Designing a minibinder against inorganic pyrophosphatase

The target is inorganic pyrophosphatase: MTDIIIEIPYNSFVKYEYDPEIRGIRCDRILHTAMAYPGNYGYIPNTKAGDGDPLDVLLISEYALYPMTTIKVNIIGALLTEDEKGMDEKLIAIPIEKVDPNYKGVNDIEDLPVYTLSKIKHFFNHYKDMEKNKWVKVGEFKNKQFAEELIKQSIQ

The starting binder is: SPYTQEELEEIEAFLEALYNNNLDQRAMILEELRGGKATPIQRGMLERELGEVLERLVDLEREIEEVRAAQ

Computed backbone of the complex, before any changes:
């Protein structure tokens, strides 16, 4: 199990971002798409990915969490993406059973419905479409073992 | 109405896009449930998501009607 920090609530059309300069949450932009975030989106503290930012996590939950909420999760896989800055993997998580028992029995990416996986892929394929000089290529989902190794390699 | 006619048309178009996206989501969820391959856990997740989609469709229908009536 792992702690993550949420930046963007499930179903948000707003891209929130923590800004250490003002020590608060900044509204970075309003998304100009008919697609809201398909889960609570955040990061694993004290990690660095290949692009220098902490590892990104999409938390599957039926409830929106306030920005800067810390929550214990189980990482169940990753979606491989690439953008203009290189590889940009998106970890996929569920709440631990103590936090939400509705996900008991979900242990790996294959335990999610096909609809859920398709929705996540579609969102990440298109969420930067309105941003200048930014692109995303979305690859395949990877299993829990891949995701755990990625986290291990990224711990600071 | 504090909105111009052009703004109301833009709002209506945005709401209609959301509505159509939710119709597509409803269709995908129902197809997966009908297919009979979903596990009990997956079925539970699909049914909860379907509930959210159905609620959004009701709300969007009302909002679209309000925007059309304002025009």
């Amino acid at each position: 199990m792992t702690d993550i920090i949420i930046e963007i609530p499930y179903n948000s059309f707003v891209k929130y971002e923590y800004d250490p300069e003002i020590r608060g949450i900044r509204c970075d932009r309003i998304l100009h798409t008919a697609m809201a975030y398909p889960g609570n989106y955040g990061y694993i503290p004290n990690t660095k990915a290949g692009d220098g930012d902490p590892l990104d996590v999409l938390l599957i939950s039926e409830y929106a969490l306030y920005p800067m909420t810390t929550i214990k999760v189980n990482i169940i896989g990753a979606l491989l993406t690439e953008d203009e800055k290189g590889m940009d993997e998106k970890l996929i998580a569920i709440p631990i059973e103590k936090v939400d028992p509705n996900y008991k029995g979900v242990n790996d990416i294959e335990d999610l419905p096909v609809y859920t996986l398709s929705k996540i892929k579609h969102f990440f394929n298109h969420y930067k479409d309105m941003e200048k000089n930014k692109w995303v290529k979305v690859g395949e989902f990877k299993n829990k073992q891949f995701a755990e190794e990625l986290i291990k390699q990224s711990i600071q | 109405s504090p909105y111009t006619q052009e703004e109301l048309e833009e709002i209506e178009a945005f709401l209609e896009a959301l509505y159509n996206n939710n119709l597509d989501q409803r269709a995908m969820i129902l197809e997966e449930l009908r297919g009979g391959k979903a596990t009990p856990i997956q079925r539970g997740m699909l049914e909860r998501e379907l509930g959210e989609v159905l609620e959004r469709l009701v709300d969007l229908e009302r909002e679209i009607e309000e925007v059309r009536a304002a025009q």

Every structure and effect described here rests on a computed prediction of the interface, not on measurement.

What happens when the binder takes the substitutions Q25M and I41V? Q25, on its first helix, lies against the target's Y115 and hydrogen bonds to it, while I41, on its second, only grazes the target's K104 and V106.

Prediction: The modelled interface improves, and this mutant becomes the parent sequence, on which further substitutions are made. M25 still rests on Y115, which now hydrogen bonds to the binder's E49, and V41 settles against the target's Y103 and V106. Better nonpolar packing is a plausible reason, though either substitution could be responsible.

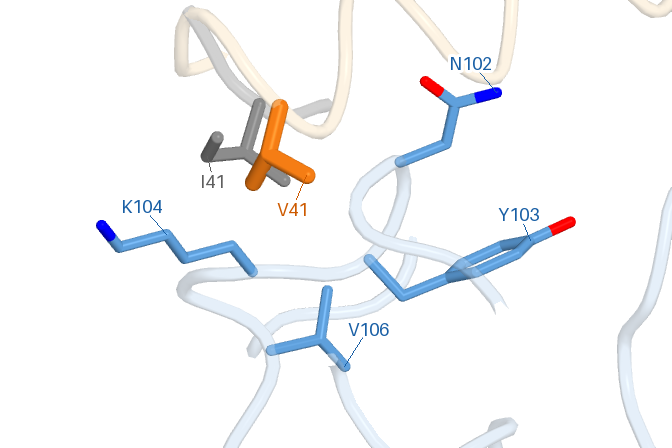
I41V beside target residues N102, Y103, K104 and V106, with the old side chain gray, the new one orange and the target's residues blue. Here and below, any dashes link polar atoms that lie close in one sampled model; the description keeps to bonds found in a majority of the models.

How does a mutant with F14L, V41I and L46I fare? In the parent sequence, F14 touches the target's F13, V41 meets Y103 and V106, and L46 sits on P113 and Y115.

Prediction: The result is a large predicted loss, so the parent sequence stays. L14 and I41 hardly reach the target, and I46 keeps Y115 but loses P113. Isoleucine branches closer to the backbone than leucine and may fit poorly at 46, but the effects cannot be separated.

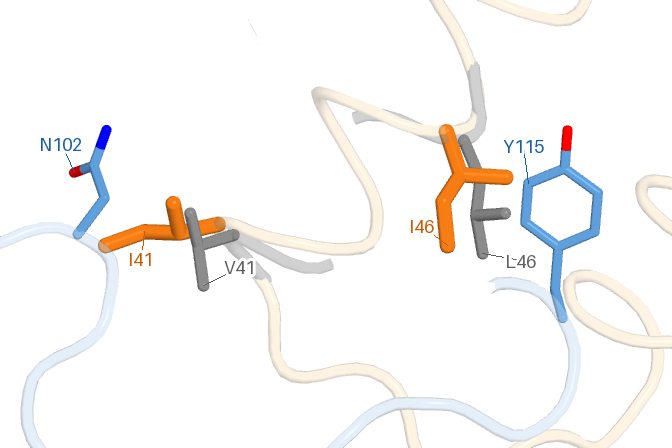
V41I and L46I with target residues N102 and Y115, the old binder laid onto the new pose.

What do N21D and E32V do together? The binder's N21 hydrogen bonds to the target backbone at A34. Its E32 lies against P113 and V114 and hydrogen bonds to the backbone of V114 and Y115.

Prediction: Predicted binding is sharply reduced, and neither substitution is kept. The binder cannot be placed reliably, so its new contacts are unknown. Valine's side chain cannot make glutamate's hydrogen bonds, a likely cost, although the new charge at 21 may also matter.

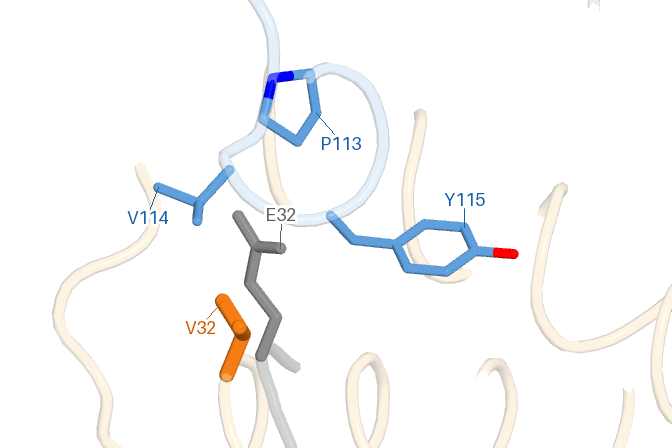
E32V with target residues P113, V114 and Y115.

What about E32M alone? It replaces the same glutamate, bonded to the target backbone at V114 and Y115, with an uncharged side chain of similar length.

Prediction: This mutant is expected to be a far weaker binder and is set aside. No dependable bound structure emerges. Length is apparently not enough: the carboxylate probably anchors the binder by accepting hydrogen bonds from backbone NH groups at the start of a target helix.

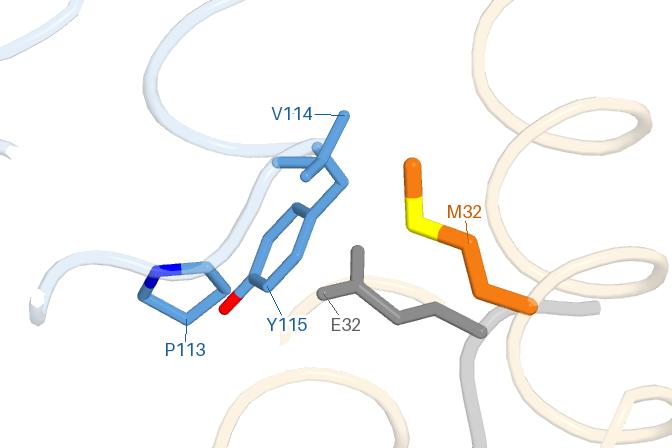
E32M with target residues P113, V114 and Y115.

What is the effect of Q42I? The binder's Q42 lies along the target's D111, L112 and P113, hydrogen bonding to the backbone of D111 and L112.

Prediction: The modelled interface deteriorates severely, and Q42 stays. The mutant's position on the target is uncertain. This stretch of backbone seems to need a polar partner, and isoleucine has nothing to replace glutamine's amide.

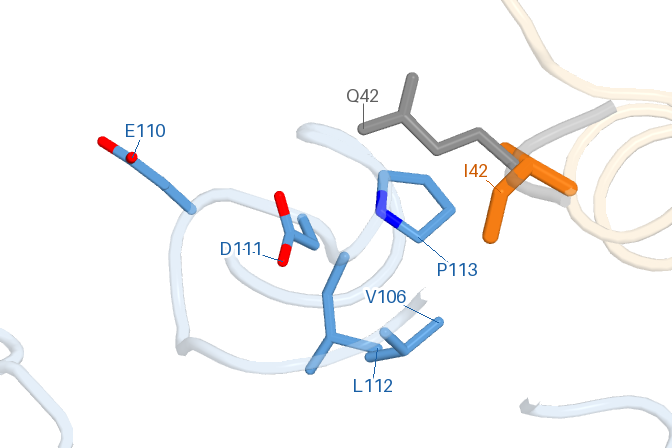
Q42I with target residues V106, E110, D111, L112 and P113.

What follows from M45L with R48E? The binder's M45 nestles among the target's Y103, L112 and P113, while R48 touches N102 and forms a salt bridge with E62.

Prediction: Predicted binding is reduced, and the pair is dropped. L45 no longer reaches L112. E48 hydrogen bonds to N102, but both it and the binder's E52 now sit close to the negatively charged E62. Repulsion and thinner packing could each contribute.

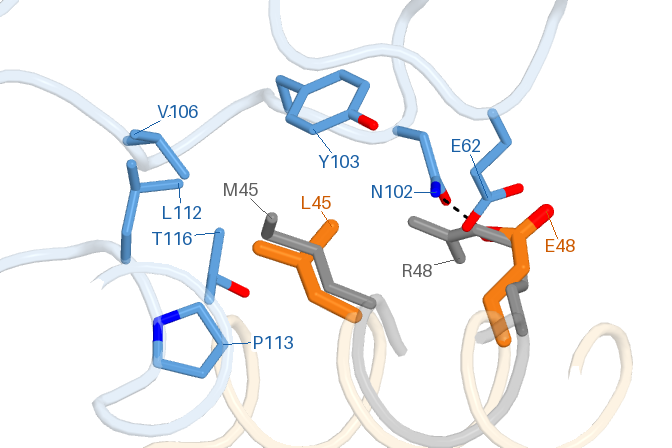
M45L and R48E with target residues including E62, N102, Y103, L112 and P113.

How does the interface respond to L46Y? The binder's leucine here rests on the target's P113 and Y115.

Prediction: There is a large predicted loss, so L46 remains. With no trustworthy structure to inspect, the likeliest explanation is that tyrosine's ring and hydroxyl need more room than this site offers. Alongside the mutant containing L46I, this suggests a site sensitive to shape.

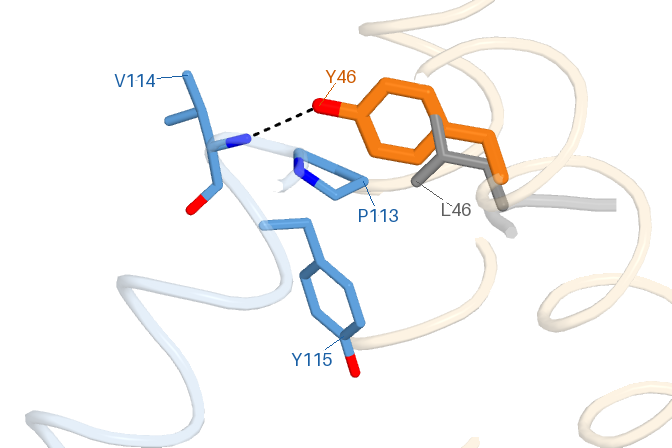
L46Y with target residues P113, V114 and Y115.

What does L18R do? L18, on the binder's first helix, contacts the target's F13 and A34.

Prediction: This mutant is expected to be a stronger binder and becomes the parent sequence. R18 keeps both contacts, probably through the nonpolar stem of its side chain. The binder's M25 gains the target's M35, while F14 slips away from F13 and N21 loses its hydrogen bond to A34. These mixed changes do not clearly explain the gain.

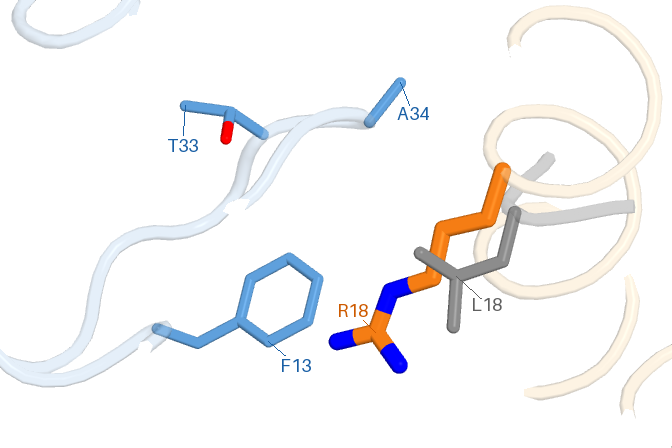
L18R with target residues F13, T33 and A34.

What comes of combining N21Q and E52F? The binder's N21 now only brushes the target's A34, M35 and H122, and E52 touches and hydrogen bonds to Y10.

Prediction: Predicted binding is essentially unchanged, and the parent sequence is retained. Q21 reaches M35, and F52 trades Y10 for the target's E62, while the binder's M25 loses touch with M35 and K119. The gains and losses may simply cancel.

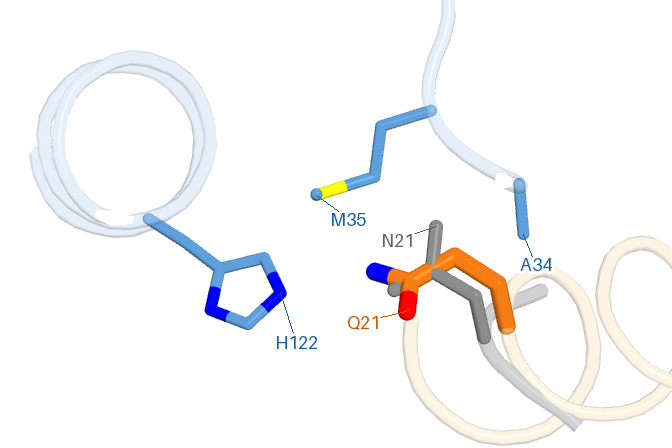
N21Q with target residues A34, M35 and H122.

What if L46F, E49F and E52R are made at once? The binder's L46 sits on the target's P113 and Y115, E49 hydrogen bonds to Y115 and forms a salt bridge with K119, and E52 hydrogen bonds to Y10.

Prediction: The modelled interface deteriorates greatly, and none is carried forward. The complex is too uncertain to read contacts from. Crowding at 46 would echo L46Y, and phenylalanine cannot supply the polar interactions of E49, but no single cause is isolated.

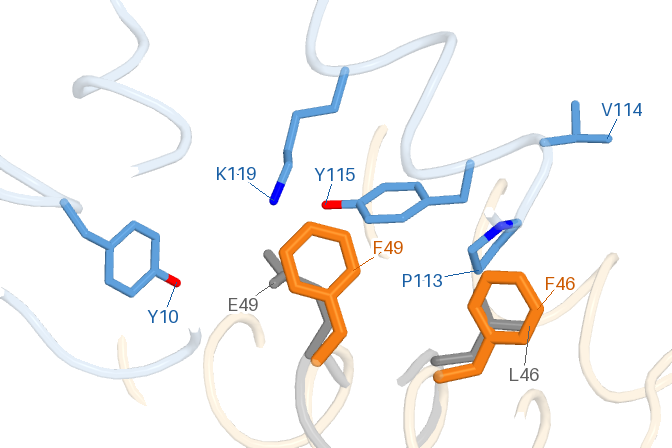
E49F and L46F with target residues Y10, P113, V114, Y115 and K119, the mutant laid onto the earlier design's pose.

How does M28H fare? The binder's M28 is among the nonpolar side chains surrounding the target's Y115.

Prediction: A predicted loss leaves M28 in place. H28 still touches Y115, but the binder's M25 comes away from M35 and K119. The more polar, less flexible histidine may fit less well against the tyrosine and disturb the neighbouring packing.

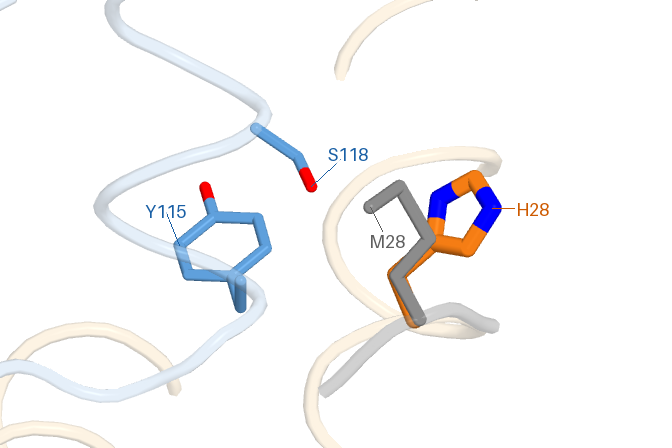
M28H with target residues Y115 and S118.

What happens with N21Y? The binder's asparagine sits at the edge of contact with the target's A34, M35 and H122.

Prediction: Predicted binding is improved, and Y21 joins the parent sequence. The tyrosine lies against A34, M35 and H122 alike, although M25 again loses M35 and K119. The larger side chain probably fills space that asparagine leaves open, and does so more fully than glutamine.

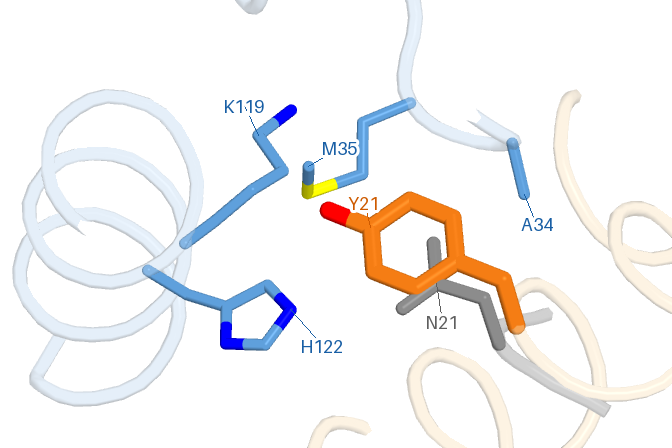
N21Y with target residues A34, M35, K119 and H122.

What is the effect of R34A? The binder's R34, on the first helix, has no persistent contact with the target.

Prediction: The modelled interface holds about level, and the substitution is not adopted. Alanine makes no lasting contact either, so this position probably contributes little to the interface.

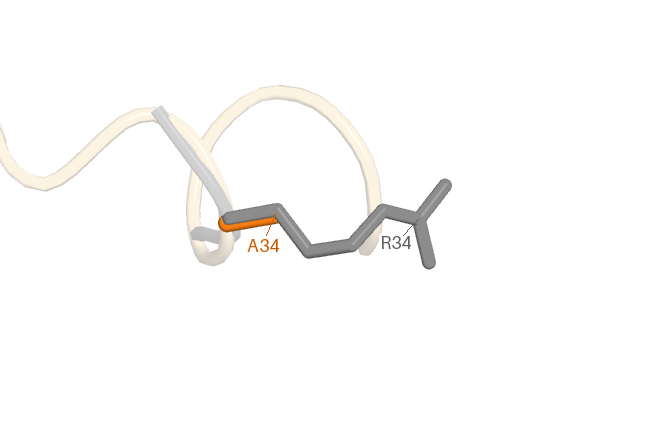
R34A, with no target residue near enough to be drawn.

What do F14L, Y21M and E66A do together? The binder's F14 now just skims the target's T33 and A34, Y21 covers A34, M35 and H122, and E66 has no regular partner on the target.

Prediction: A predicted gain makes this mutant the parent sequence. L14 meets the target's H32, M21 keeps the tyrosine's partners, and A66 makes no steady contact. The binder's R18 now hydrogen bonds to the backbone of L31 and T33, and M25 regains M35. Slimmer side chains may let the helix settle against this loop, though no substitution can be credited alone. F14L also appears in an earlier large predicted loss, which suggests it is not the main cause there or that its effect depends on its neighbours.

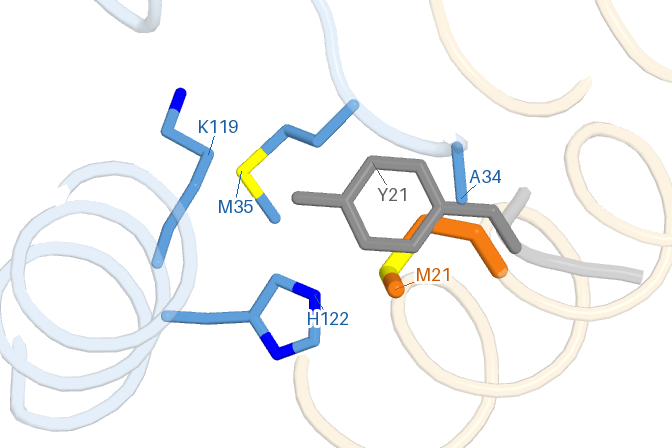
Y21M with target residues A34, M35, K119 and H122.

What does E52F do by itself? The binder's E52 still lies against the target's Y10 and hydrogen bonds to it.

Prediction: Predicted binding stays about the same, and E52 is kept. F52 again leaves Y10 for the target's E62. Either the hydrogen bond is worth little or the new contact makes up for it.

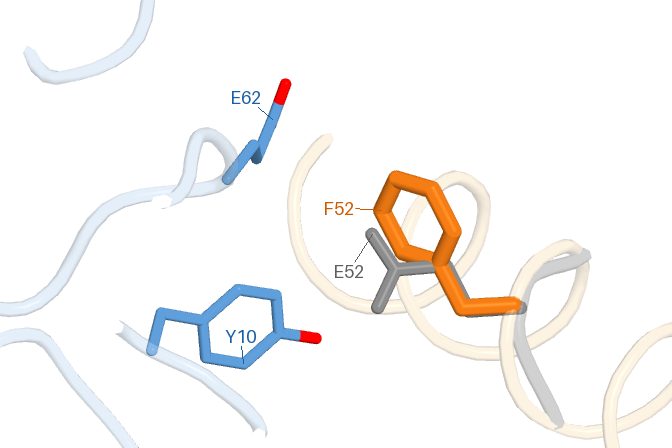
E52F with target residues Y10 and E62.

How does R18Q with M21Y fare? The binder's R18 touches the target's F13 and A34 and hydrogen bonds to the backbone of L31 and T33, while M21 contacts A34, M35 and H122.

Prediction: This mutant is expected to be a weaker binder, so the parent sequence stands. Q18 keeps T33 and A34 but loses F13 and L31. Y21 has the same partners as methionine, yet M25 loses M35 and K119. Glutamine's shorter reach may be the cost, or tyrosine, though favored over asparagine, may suit M25 less well than methionine does.

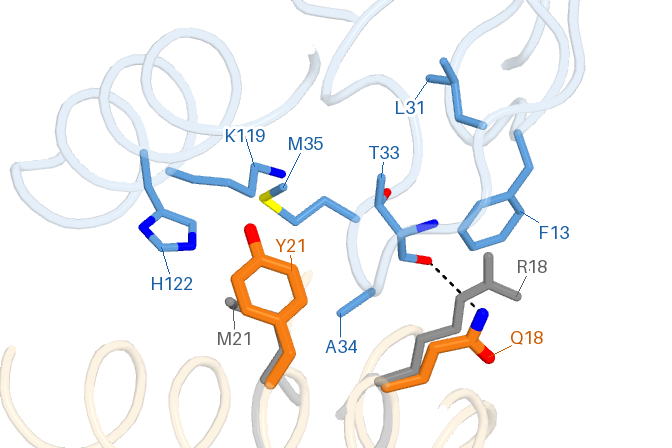
R18Q and M21Y with target residues F13, L31, T33, A34, M35, K119 and H122.

The best design overall carries F14L, L18R, N21M, Q25M, I41V and E66A, and is expected to be a far stronger binder than the starting one: SPYTQEELEEIEALLEARYNMNLDMRAMILEELRGGKATPVQRGMLERELGEVLERLVDLEREIEAVRAAQ

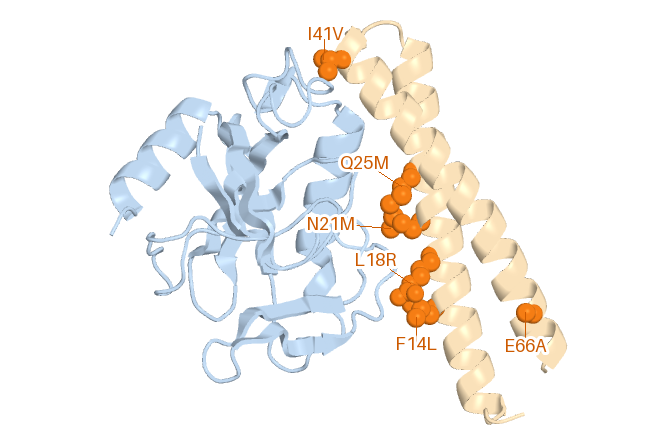
The whole final complex, with the target pale blue, the binder pale orange and the side chains that differ from the start as orange spheres.

The predictions favor a binder that grips the target from D111 to Y115 with both polar and nonpolar side chains. Glutamate at binder position 32 and glutamine at 42 hydrogen bond to the backbone there, while M25, M28, I29, M45 and L46 cover L112, P113 and Y115, with V41 on nearby Y103 and V106. Around this core, the favored designs keep complementary charges, with the binder's R48 facing E62 and its E49 facing K119, although these are only changed alongside other positions.

Along the target's L31 to M35 loop, the predictions favor arginine at 18, which can both pack and reach the backbone, and a sizeable, mostly nonpolar side chain at 21. The best combination has methionine there and leucine at 14. Binder positions 34 and 52 tolerate alanine and phenylalanine, respectively. The predictions argue against nonpolar replacements at 32 or 42, an aromatic ring at 46, histidine at 28 and, less certainly, a negative charge at 48.